Designing an antibody Fv against a bacterial thioredoxin family protein

This site on a bacterial thioredoxin family protein poses a mixed chemical problem. Flexible, positively charged lysines and arginines lie beside a proline-containing loop that offers mostly small nonpolar surfaces and exposed backbone. All structures and outcomes here are computed predictions, with no affinity measurements behind them.

Target sequence: MNKNKLRIELLLASPPTGKCQKLLNMVESIKDEVDRDVKLDVYFAGSSNTKTPSEGYKKAVRSKRIRIPASFVNGEKFSEKKIPKKEDFINKISQY

Starting Fv: VH: EVQLQQSGPDLVKPGASVKISCKTSGYIFTDDDLHWVKQSHGKSLEWIGGIDPEDGETSYNQKFKDKATMTVDKSSSTGYMELRSLTSEDSAVYYCTRNYYDIDENKEISYWGQGTLVTVSS VL: DIQMTQTTSSLSASLGDRVTITCSASQGIKKSLNWYQQKPDGTVKLLIYYASILQSGVPSRFSGSGSGTDYSLTISNLEPEDIATYYCQQDYGDPDTFGGGTKLEIK

Predicted complex (target, then binder):
Amino acid sequence: MNKNKLRIELLLASPPTGKCQKLLNMVESIKDEVDRDVKLDVYFAGSSNTKTPSEGYKKAVRSKRIRIPASFVNGEKFSEKKIPKKEDFINKISQY
Amino acid sequence: EVQLQQSGPDLVKPGASVKISCKTSGYIFTDDDLHWVKQSHGKSLEWIGGIDPEDGETSYNQKFKDKATMTVDKSSSTGYMELRSLTSEDSAVYYCTRNYYDIDENKEISYWGQGTLVTVSS
Amino acid sequence: DIQMTQTTSSLSASLGDRVTITCSASQGIKKSLNWYQQKPDGTVKLLIYYASILQSGVPSRFSGSGSGTDYSLTISNLEPEDIATYYCQQDYGDPDTFGGGTKLEIK
Repeated sequence: MNKNKLRIELLLASPPTGKCQKLLNMVESIKDEVDRDVKLDVYFAGSSNTKTPSEGYKKAVRSKRIRIPASFVNGEKFSEKKIPKKEDFINKISQY
Repeated sequence: EVQLQQSGPDLVKPGASVKISCKTSGYIFTDDDLHWVKQSHGKSLEWIGGIDPEDGETSYNQKFKDKATMTVDKSSSTGYMELRSLTSEDSAVYYCTRNYYDIDENKEISYWGQGTLVTVSS
Repeated sequence: DIQMTQTTSSLSASLGDRVTITCSASQGIKKSLNWYQQKPDGTVKLLIYYASILQSGVPSRFSGSGSGTDYSLTISNLEPEDIATYYCQQDYGDPDTFGGGTKLEIK
């Protein structure tokens, strides 16, 4: 809807270690670099979620075993298990 | 029971190559990345790289990019690391390792092979 | 690369003692700090991850603390099986890096 509004959702280990910490670091870097209003929501595996997740997140988490770390851009799953390349993440963001 | 079983020690000449194996059991091989670590003469540990057994995608420590090549064989649940153009500085113990995150228990579990001694001598 | 420093390379202590091993990072690592135990036979085990969380099966006499750049591992009530070298490792940045190790001996 809003061209400048972007929501990134992450599903990480609790606490985020290894790949999960590195994905978090990458997304924080991207948030600082893009000229967009970015809302970053971080969800921890096995923890109660205090935020309202996107419908796409809820569908992905409930329908199949999801592997961490996982990322979502405006409710669309973008990565699972792997850390995407930073340039691919930025390219995905540009499609919104 | 998860096990990572590495190939036995190697004595090799300078300039040769060596290929170390890491046979895994007790888990689904493609579920997690396999990593390789170097330890020189009881010194500190260095991360070499990791490989995703599902599709063979690798990431390398830049220091080892031109030295090491990691591969996997899904049919035997075995990872490999080849070290090329060996010098005395490559003499070390090499470990394979796997971290598993138990999502239900919110726990990280680390598994290590027994290590493989590589000795480079003339 | 993030440099990890363990200034004490060797320690001697008595059974039942409380020992503390320190580790510092060249920059803040937000508790992305792990502790490994390497036995004399070369066996390596993860003891603590995220600075303070014990790995399953690790005795509660092991504990970790720290934040920012400064971290520590504490072993209370030292046991003979604790003869090992202890390494810190950060997984905050790429590549992962390890401290130089602290060898623990029991007198």

H: and L: mark the binder's heavy and light chains, and unprefixed numbered residues are the target's. Numbering is sequential along each chain and follows no antibody scheme.

In the starting model, acidic binder residues pair with Lys19, Lys22, Arg67, Lys81 and Lys82, while tyrosines rest against the loop around Pro15 and the following helix. Each trial is compared with the parent sequence, meaning the best design so far.

Trial 1. Substituting H:aspartate 55 to glutamate and H:tyrosine 101 to phenylalanine is predicted to reduce affinity greatly. In the parent sequence, H:Asp55 pairs with Lys82, and H:Tyr101 lies against Ala13 and Ile68 while hydrogen bonding to the Ser14 backbone. The variant cannot be placed reliably, so either the longer acid or the missing hydroxyl could be responsible.

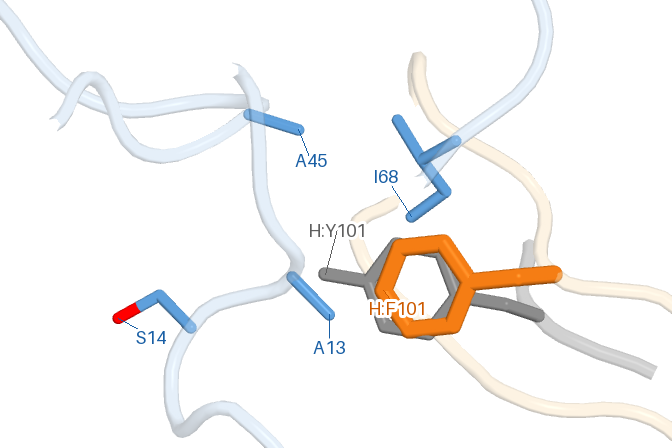
H:tyrosine 101 to phenylalanine near Ala13, Ser14 and Ile68, with the old side chain gray, the new one orange and target residues blue. Only one of the repeated predictions is pictured each time, with dashes for its possible hydrogen bonds; the description keeps to bonds found in a majority of the models.

Trial 2. Swapping L:serine 32 to asparagine and L:glycine 93 to aspartate is expected to make a stronger binder. The serine only grazes Pro16 and Gln21, whereas the longer L:Asn32 packs against Gln21 and hydrogen bonds to it. That amide is the likelier contributor, since L:Asp93 remains as marginal to Lys22 as the glycine. Both substitutions carry forward.

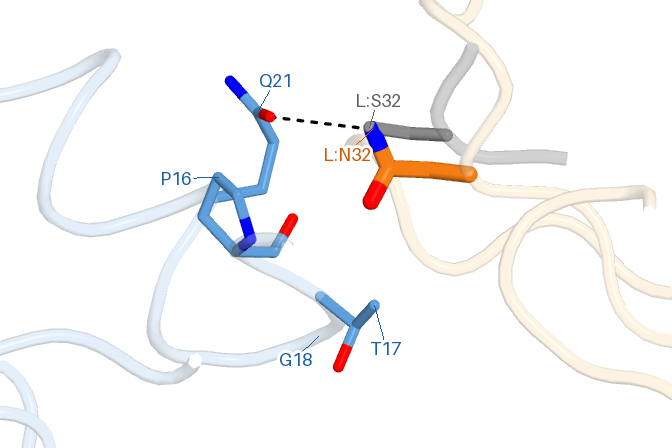
L:serine 32 to asparagine beside Pro16 and Gln21.

Trial 3. The variant with L:asparagine 32 to threonine, L:tyrosine 50 to isoleucine and L:isoleucine 53 to leucine should, by prediction, bind far less tightly than the parent sequence. No dependable pose emerges. Threonine may be too short to bond with Gln21, and the new aliphatic pair may poorly replace the packing of L:Tyr50 on Pro15 and Thr17 and of L:Ile53 on Pro15.

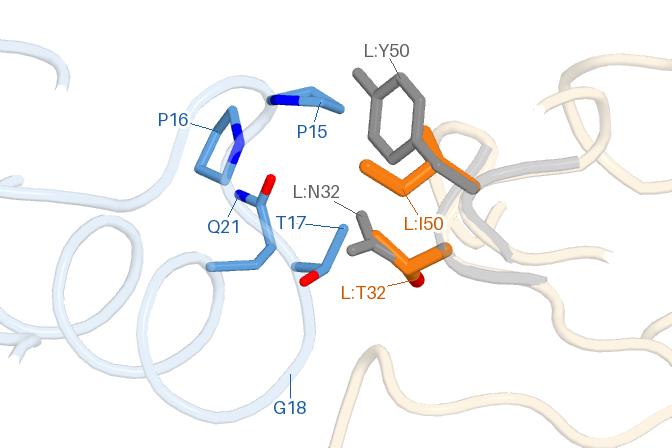
L:tyrosine 50 to isoleucine and L:asparagine 32 to threonine, laid onto the earlier pose near Pro15, Thr17 and Gln21.

Trial 4. With H:aspartate 104 to glutamate, H:asparagine 106 to leucine and H:glutamate 108 to threonine, predicted binding holds about level. H:Leu106 gains packing against Ala45 and Gly46, H:Thr108 loses the hydrogen bond to Thr17, and neither acid at H:104 makes steady contact. Gain and loss may cancel, and the parent sequence stays.

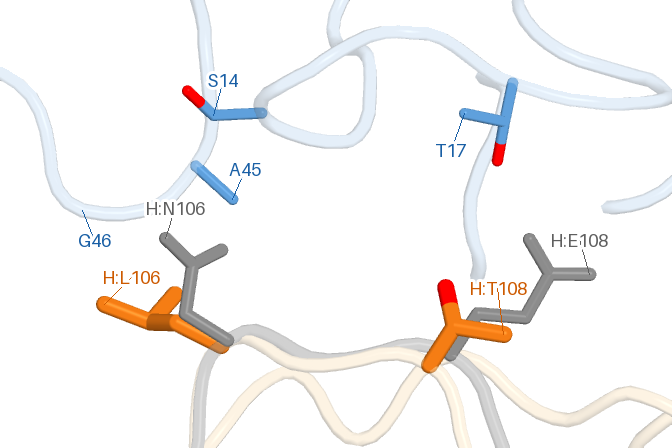
H:asparagine 106 to leucine and H:glutamate 108 to threonine with Thr17, Ala45 and Gly46.

Trial 5. Substituting H:tyrosine 101 to alanine, H:glutamate 108 to serine and L:aspartate 91 to asparagine sharply reduces computed affinity. The ring's packing against Ala13, Ala45 and Ile68 goes, as do the hydrogen bonds from H:Glu108 to Thr17 and L:Asp91 to Gly18. The binder shifts, pulling L:Tyr50 and L:Ile53 off Pro15. New bonds from H:Ser108 and L:Asn91 to the backbone of Ser14 and Pro16, respectively, apparently cannot compensate.

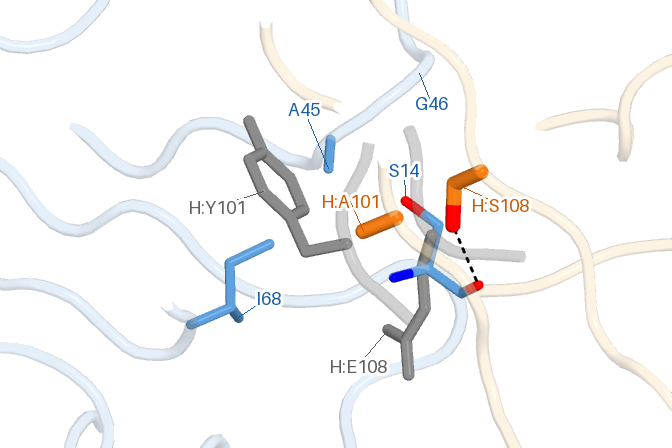
H:tyrosine 101 to alanine and H:glutamate 108 to serine near Ser14, Ala45 and Ile68, with the old binder laid onto the new pose.

Trial 6. Swapping H:isoleucine 103 to arginine, H:isoleucine 109 to lysine and L:isoleucine 53 to valine gives a stronger predicted binder. Where isoleucine only brushes Ile66, H:Arg103 hydrogen bonds to its backbone and packs against Ala45 and Arg65. A new salt bridge from H:Asp104 to Arg65 may offset having two arginines close together. H:Lys109 makes no steady contact and L:Val53 lets go of Pro15, so the arginine is the plausible, though unisolated, cause. All three carry forward.

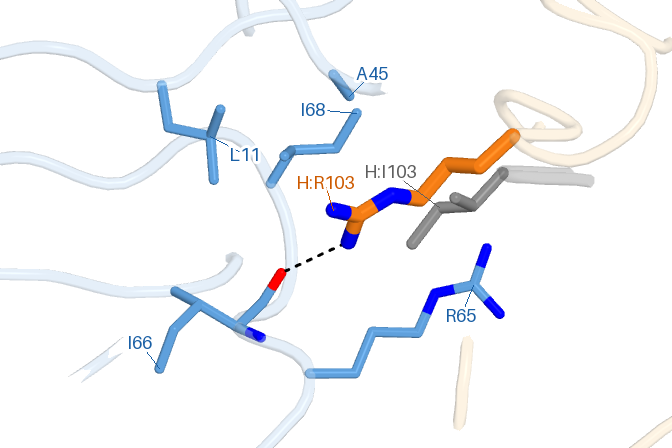
H:isoleucine 103 to arginine among Ala45, Arg65 and Ile66.

Trial 7. The variant with H:aspartate 33 to lysine and L:aspartate 93 to glycine is expected to bind less tightly than the parent sequence. Reversing the charge at H:33 removes its salt bridge to Lys19, and H:Arg103 and H:Asp104 also lose Arg65. L:93 only skims Lys22 either way, which points toward the lost Lys19 pairing.

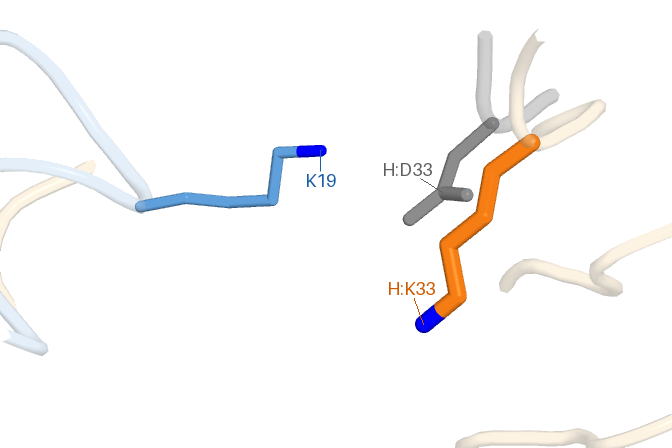
H:aspartate 33 to lysine beside Lys19.

Trial 8. With H:threonine 30 to arginine, L:aspartate 94 to serine and L:aspartate 96 to arginine, modelled binding worsens. H:30 keeps its bond to Lys81, which uses the binder's backbone. Both salt bridges to Lys22 vanish, however, along with nearby packing on Gly18 and Gln21. Leaving that lysine without its two countercharges probably explains the decline.

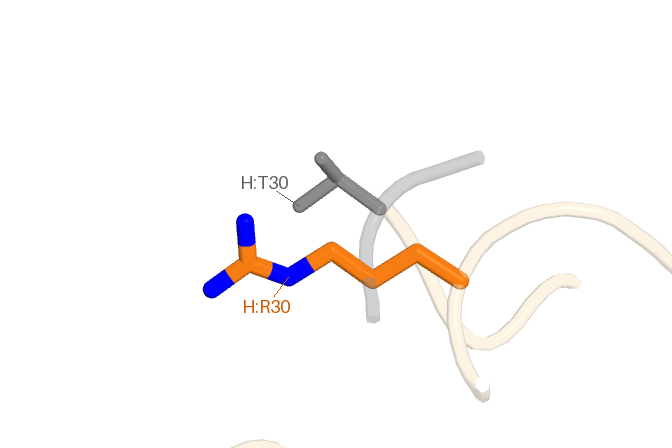
H:threonine 30 to arginine, with no target residue close enough to draw.

Trial 9. Substituting H:arginine 103 to tryptophan and L:aspartate 91 to tryptophan is predicted to cut affinity severely. H:Trp103 keeps the Ile66 backbone bond and meets Leu11, Val61 and Lys64, while L:Trp91 trades the Gly18 bond for packing against Gln21 and Leu24. The pose moves, costing H:Tyr101 its Ala13 contact and H:Glu108 its Thr17 bond. The bulky rings seem to gain surface by displacing a better fit.

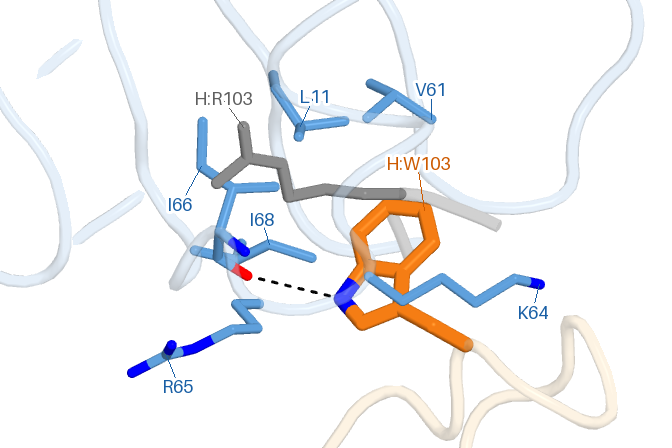
H:arginine 103 to tryptophan near Leu11, Val61 and Ile66, with the old binder laid onto the new pose.

Trial 10. Swapping H:threonine 30 to valine, H:glutamate 57 to proline and H:asparagine 106 to threonine leaves a roughly equal predicted binder. The H:30 bond to Lys81 goes, as do salt bridges from H:Glu57 and H:Asp52 to Lys82, while H:Thr106 settles against Gly46. Lys82 may have acidic partners to spare, since H:Asp55 remains. The parent sequence is retained.

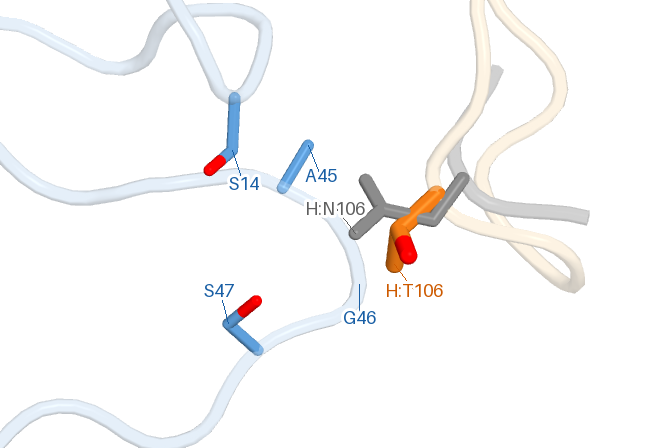
H:asparagine 106 to threonine near Ser14, Ala45 and Gly46.

Trial 11. The variant with H:glutamate 108 to leucine and L:tyrosine 49 to glutamine is predicted to bind more tightly than the parent sequence. H:Leu108 gives up the Thr17 hydrogen bond, but the framework residue L:Gln49 bonds to the Pro16 backbone, where tyrosine hardly engages the loop. H:Tyr101 gains packing and a backbone bond at Ser14, and L:Tyr50 reaches Pro16. A closer fit around this loop seems to outweigh the accompanying loss of Arg65 contacts. Both substitutions carry forward.

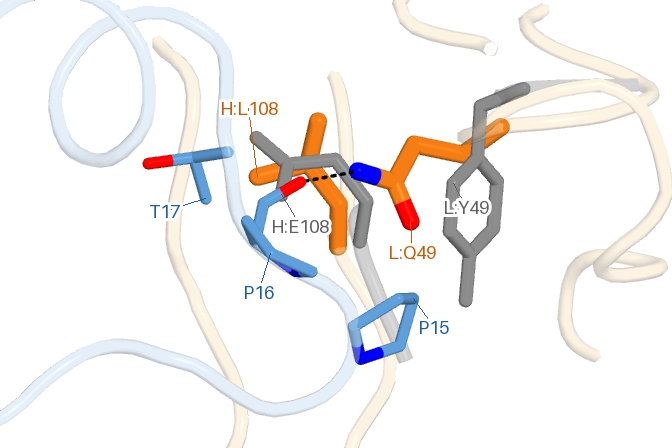
L:tyrosine 49 to glutamine and H:glutamate 108 to leucine around Pro15, Pro16 and Thr17.

Trial 12. With H:aspartate 32 to lysine and L:tyrosine 92 to leucine, computed binding worsens greatly. In the parent sequence, H:Asp32 sits at the fringe of Lys81, and L:Tyr92 covers Gln21 and Asn25. Charge repulsion and the loss of a flat ring against the helix are both plausible, but there is no trustworthy pose to distinguish them.

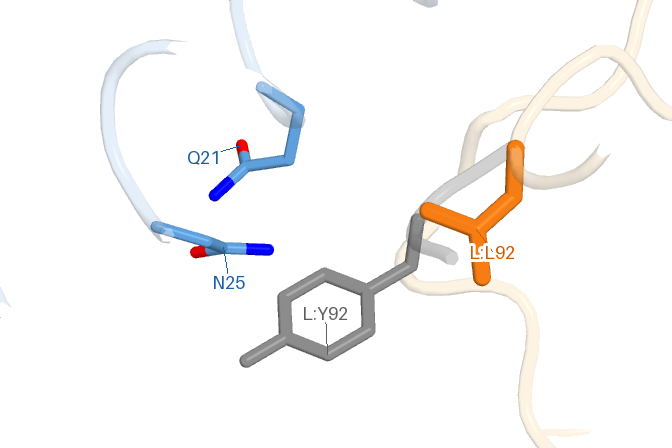
L:tyrosine 92 to leucine beside Gln21 and Asn25.

Trial 13. Substituting H:aspartate 52 to glycine, H:tyrosine 101 to leucine and L:aspartate 94 to serine greatly reduces predicted affinity. This removes acids paired with Lys81, Lys82 and Lys22, plus the ring that meets Ala13, Ser14 and Ile68. With several anchors changed and the pose uncertain, none can be singled out.

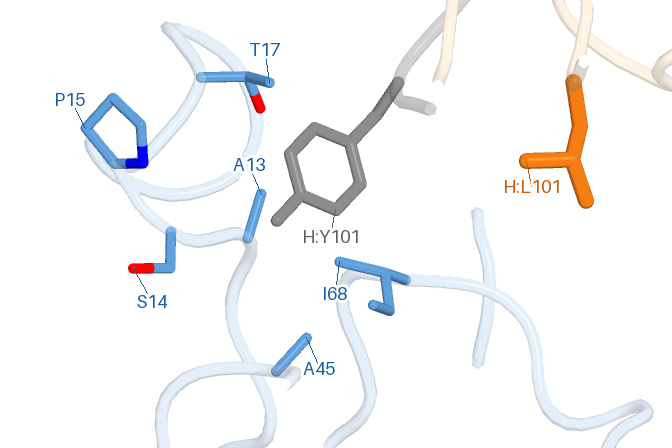
H:tyrosine 101 to leucine, laid onto the earlier pose near Ala13, Ser14 and Ile68.

Trial 14. Swapping L:glutamine 49 to tyrosine and L:aspartate 91 to leucine is expected to leave a much weaker binder. The hydrogen bonds to the Pro16 and Gly18 backbone both disappear, as does packing on Ser14, Pro16 and Ile68. Backbone amides near the start of a helix often welcome a carboxylate, which may explain why aspartate suits Gly18 and leucine does not.

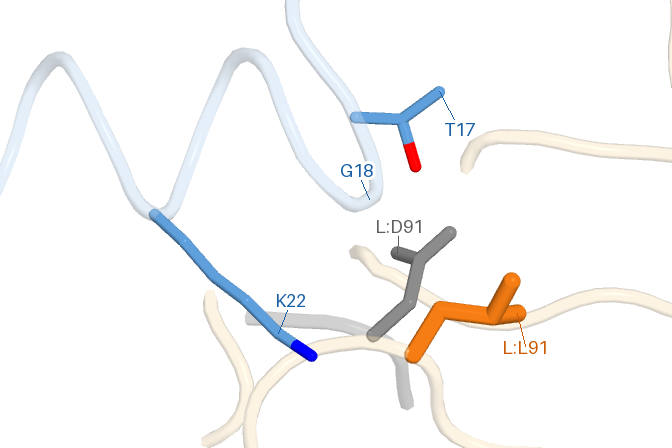
L:aspartate 91 to leucine near Thr17, Gly18 and Lys22.

Trial 15. The variant with H:arginine 103 to aspartate and L:valine 53 to glutamine should, as modelled, bind far less tightly than the parent sequence. H:Asp103 gains a salt bridge to Arg65 but loses the Ile66 backbone bond. L:Gln53 drops the Pro15 contact that valine has regained in this parent sequence, and H:Glu54 loses Arg67 and Lys81. One new charge pair apparently cannot repay those losses.

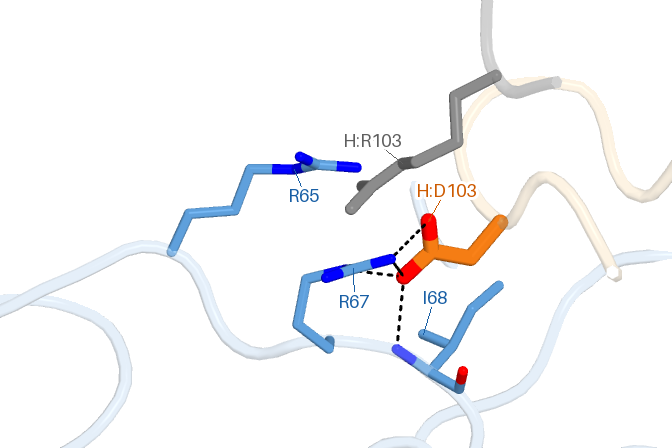
H:arginine 103 to aspartate near Arg65, Arg67 and Ile68, with the old binder laid onto the new pose.

Trial 16. With H:aspartate 52 to glutamate, L:aspartate 91 to glycine and L:aspartate 93 to asparagine, predicted binding worsens steeply. H:Glu52 still pairs with Lys81 and Lys82, and L:93 stays peripheral. L:Gly91, however, loses the Gly18 bond, and L:Gln49 loses its bond to Pro16, again suggesting that the hold on this stretch of backbone matters.

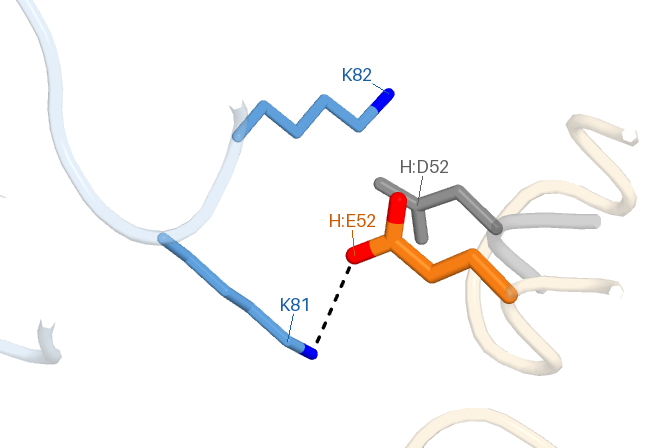
H:aspartate 52 to glutamate beside Lys81 and Lys82.

Trial 17. Substituting H:arginine 103 to aspartate and L:tyrosine 92 to aspartate drastically reduces modelled affinity. The parent sequence uses these residues to hold Ile66 and Ile68 on one side and Gln21 and Asn25 on the other. Short acids probably cannot cover the same surfaces, though no reliable pose confirms this.

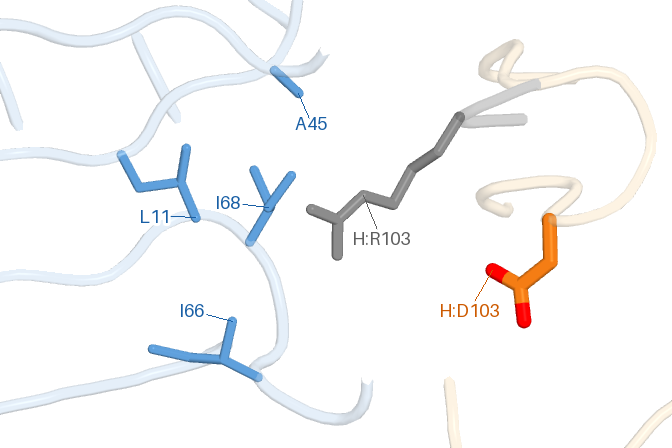
H:arginine 103 to aspartate, laid onto the earlier pose near Ala45, Ile66 and Ile68.

Trial 18. Swapping L:glutamine 49 to tyrosine, L:glutamine 55 to histidine and L:tyrosine 92 to aspartate leaves a weaker predicted binder. L:Tyr49 exchanges the Pro16 bond for contact with Pro15, which L:Val53 loses. L:Asp92 hydrogen bonds to Asn25 but lacks the ring's packing, and L:55 has no steady contact either way. The milder drop than in trial 17 hints that H:Asp103 contributes to that larger loss.

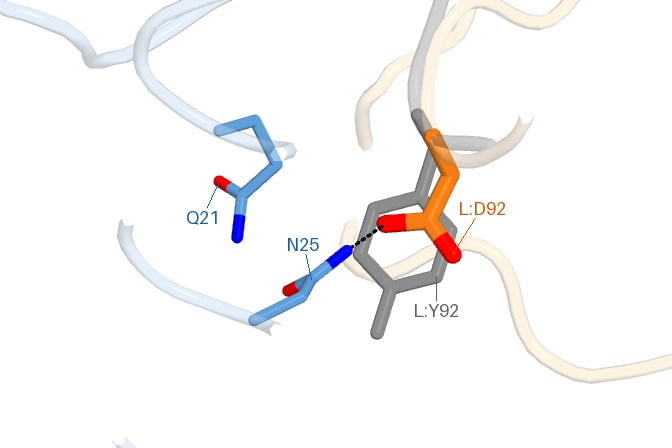
L:tyrosine 92 to aspartate beside Gln21 and Asn25.

The best design comes from trial 11, includes the substitutions of trials 2 and 6, and is predicted to bind far better than the start, with a confidently modelled interface.

Final Fv: VH: EVQLQQSGPDLVKPGASVKISCKTSGYIFTDDDLHWVKQSHGKSLEWIGGIDPEDGETSYNQKFKDKATMTVDKSSSTGYMELRSLTSEDSAVYYCTRNYYDRDENKLKSYWGQGTLVTVSS VL: DIQMTQTTSSLSASLGDRVTITCSASQGIKKNLNWYQQKPDGTVKLLIQYASVLQSGVPSRFSGSGSGTDYSLTISNLEPEDIATYYCQQDYDDPDTFGGGTKLEIK

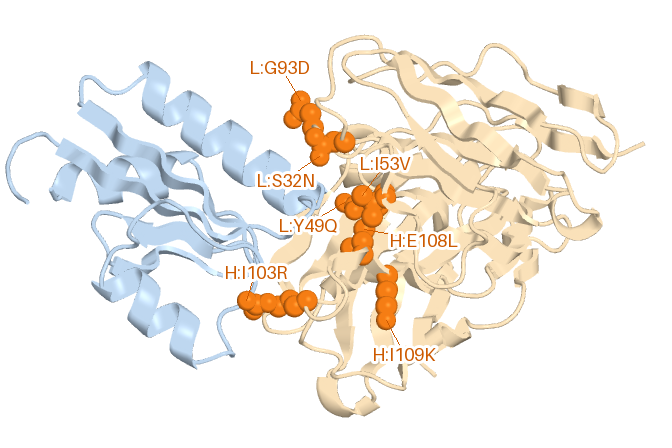
The whole final complex, with the target pale blue, the binder pale orange and side chains that differ from the start as orange spheres.

The predictions favor a binder that hydrogen bonds to exposed target backbone, using tyrosine at H:101 for Ser14, glutamine at L:49 for Pro16, aspartate at L:91 for Gly18 and arginine at H:103 for Ile66. Every variant replacing H:Tyr101 or L:Asp91 fares far worse, although no substitution is tested alone. Around these, they favor tyrosines at L:50 and L:92 against the prolines and helix, a small aliphatic residue at L:53, and asparagine at L:32 for Gln21.

They also favor acids facing the basic residues: H:Asp33 for Lys19, L:Asp94 and L:Asp96 for Lys22, and H:Asp52, H:Glu54 and H:Asp55 for the Arg67, Lys81 and Lys82 cluster. H:30, H:57, H:106 and H:108 appear more tolerant. The changes to avoid, on these predictions, are putting positive charges opposite the lysines, removing the contacting tyrosines, adding bulk at L:91, and introducing acids at H:103 or L:92 merely because the site is basic.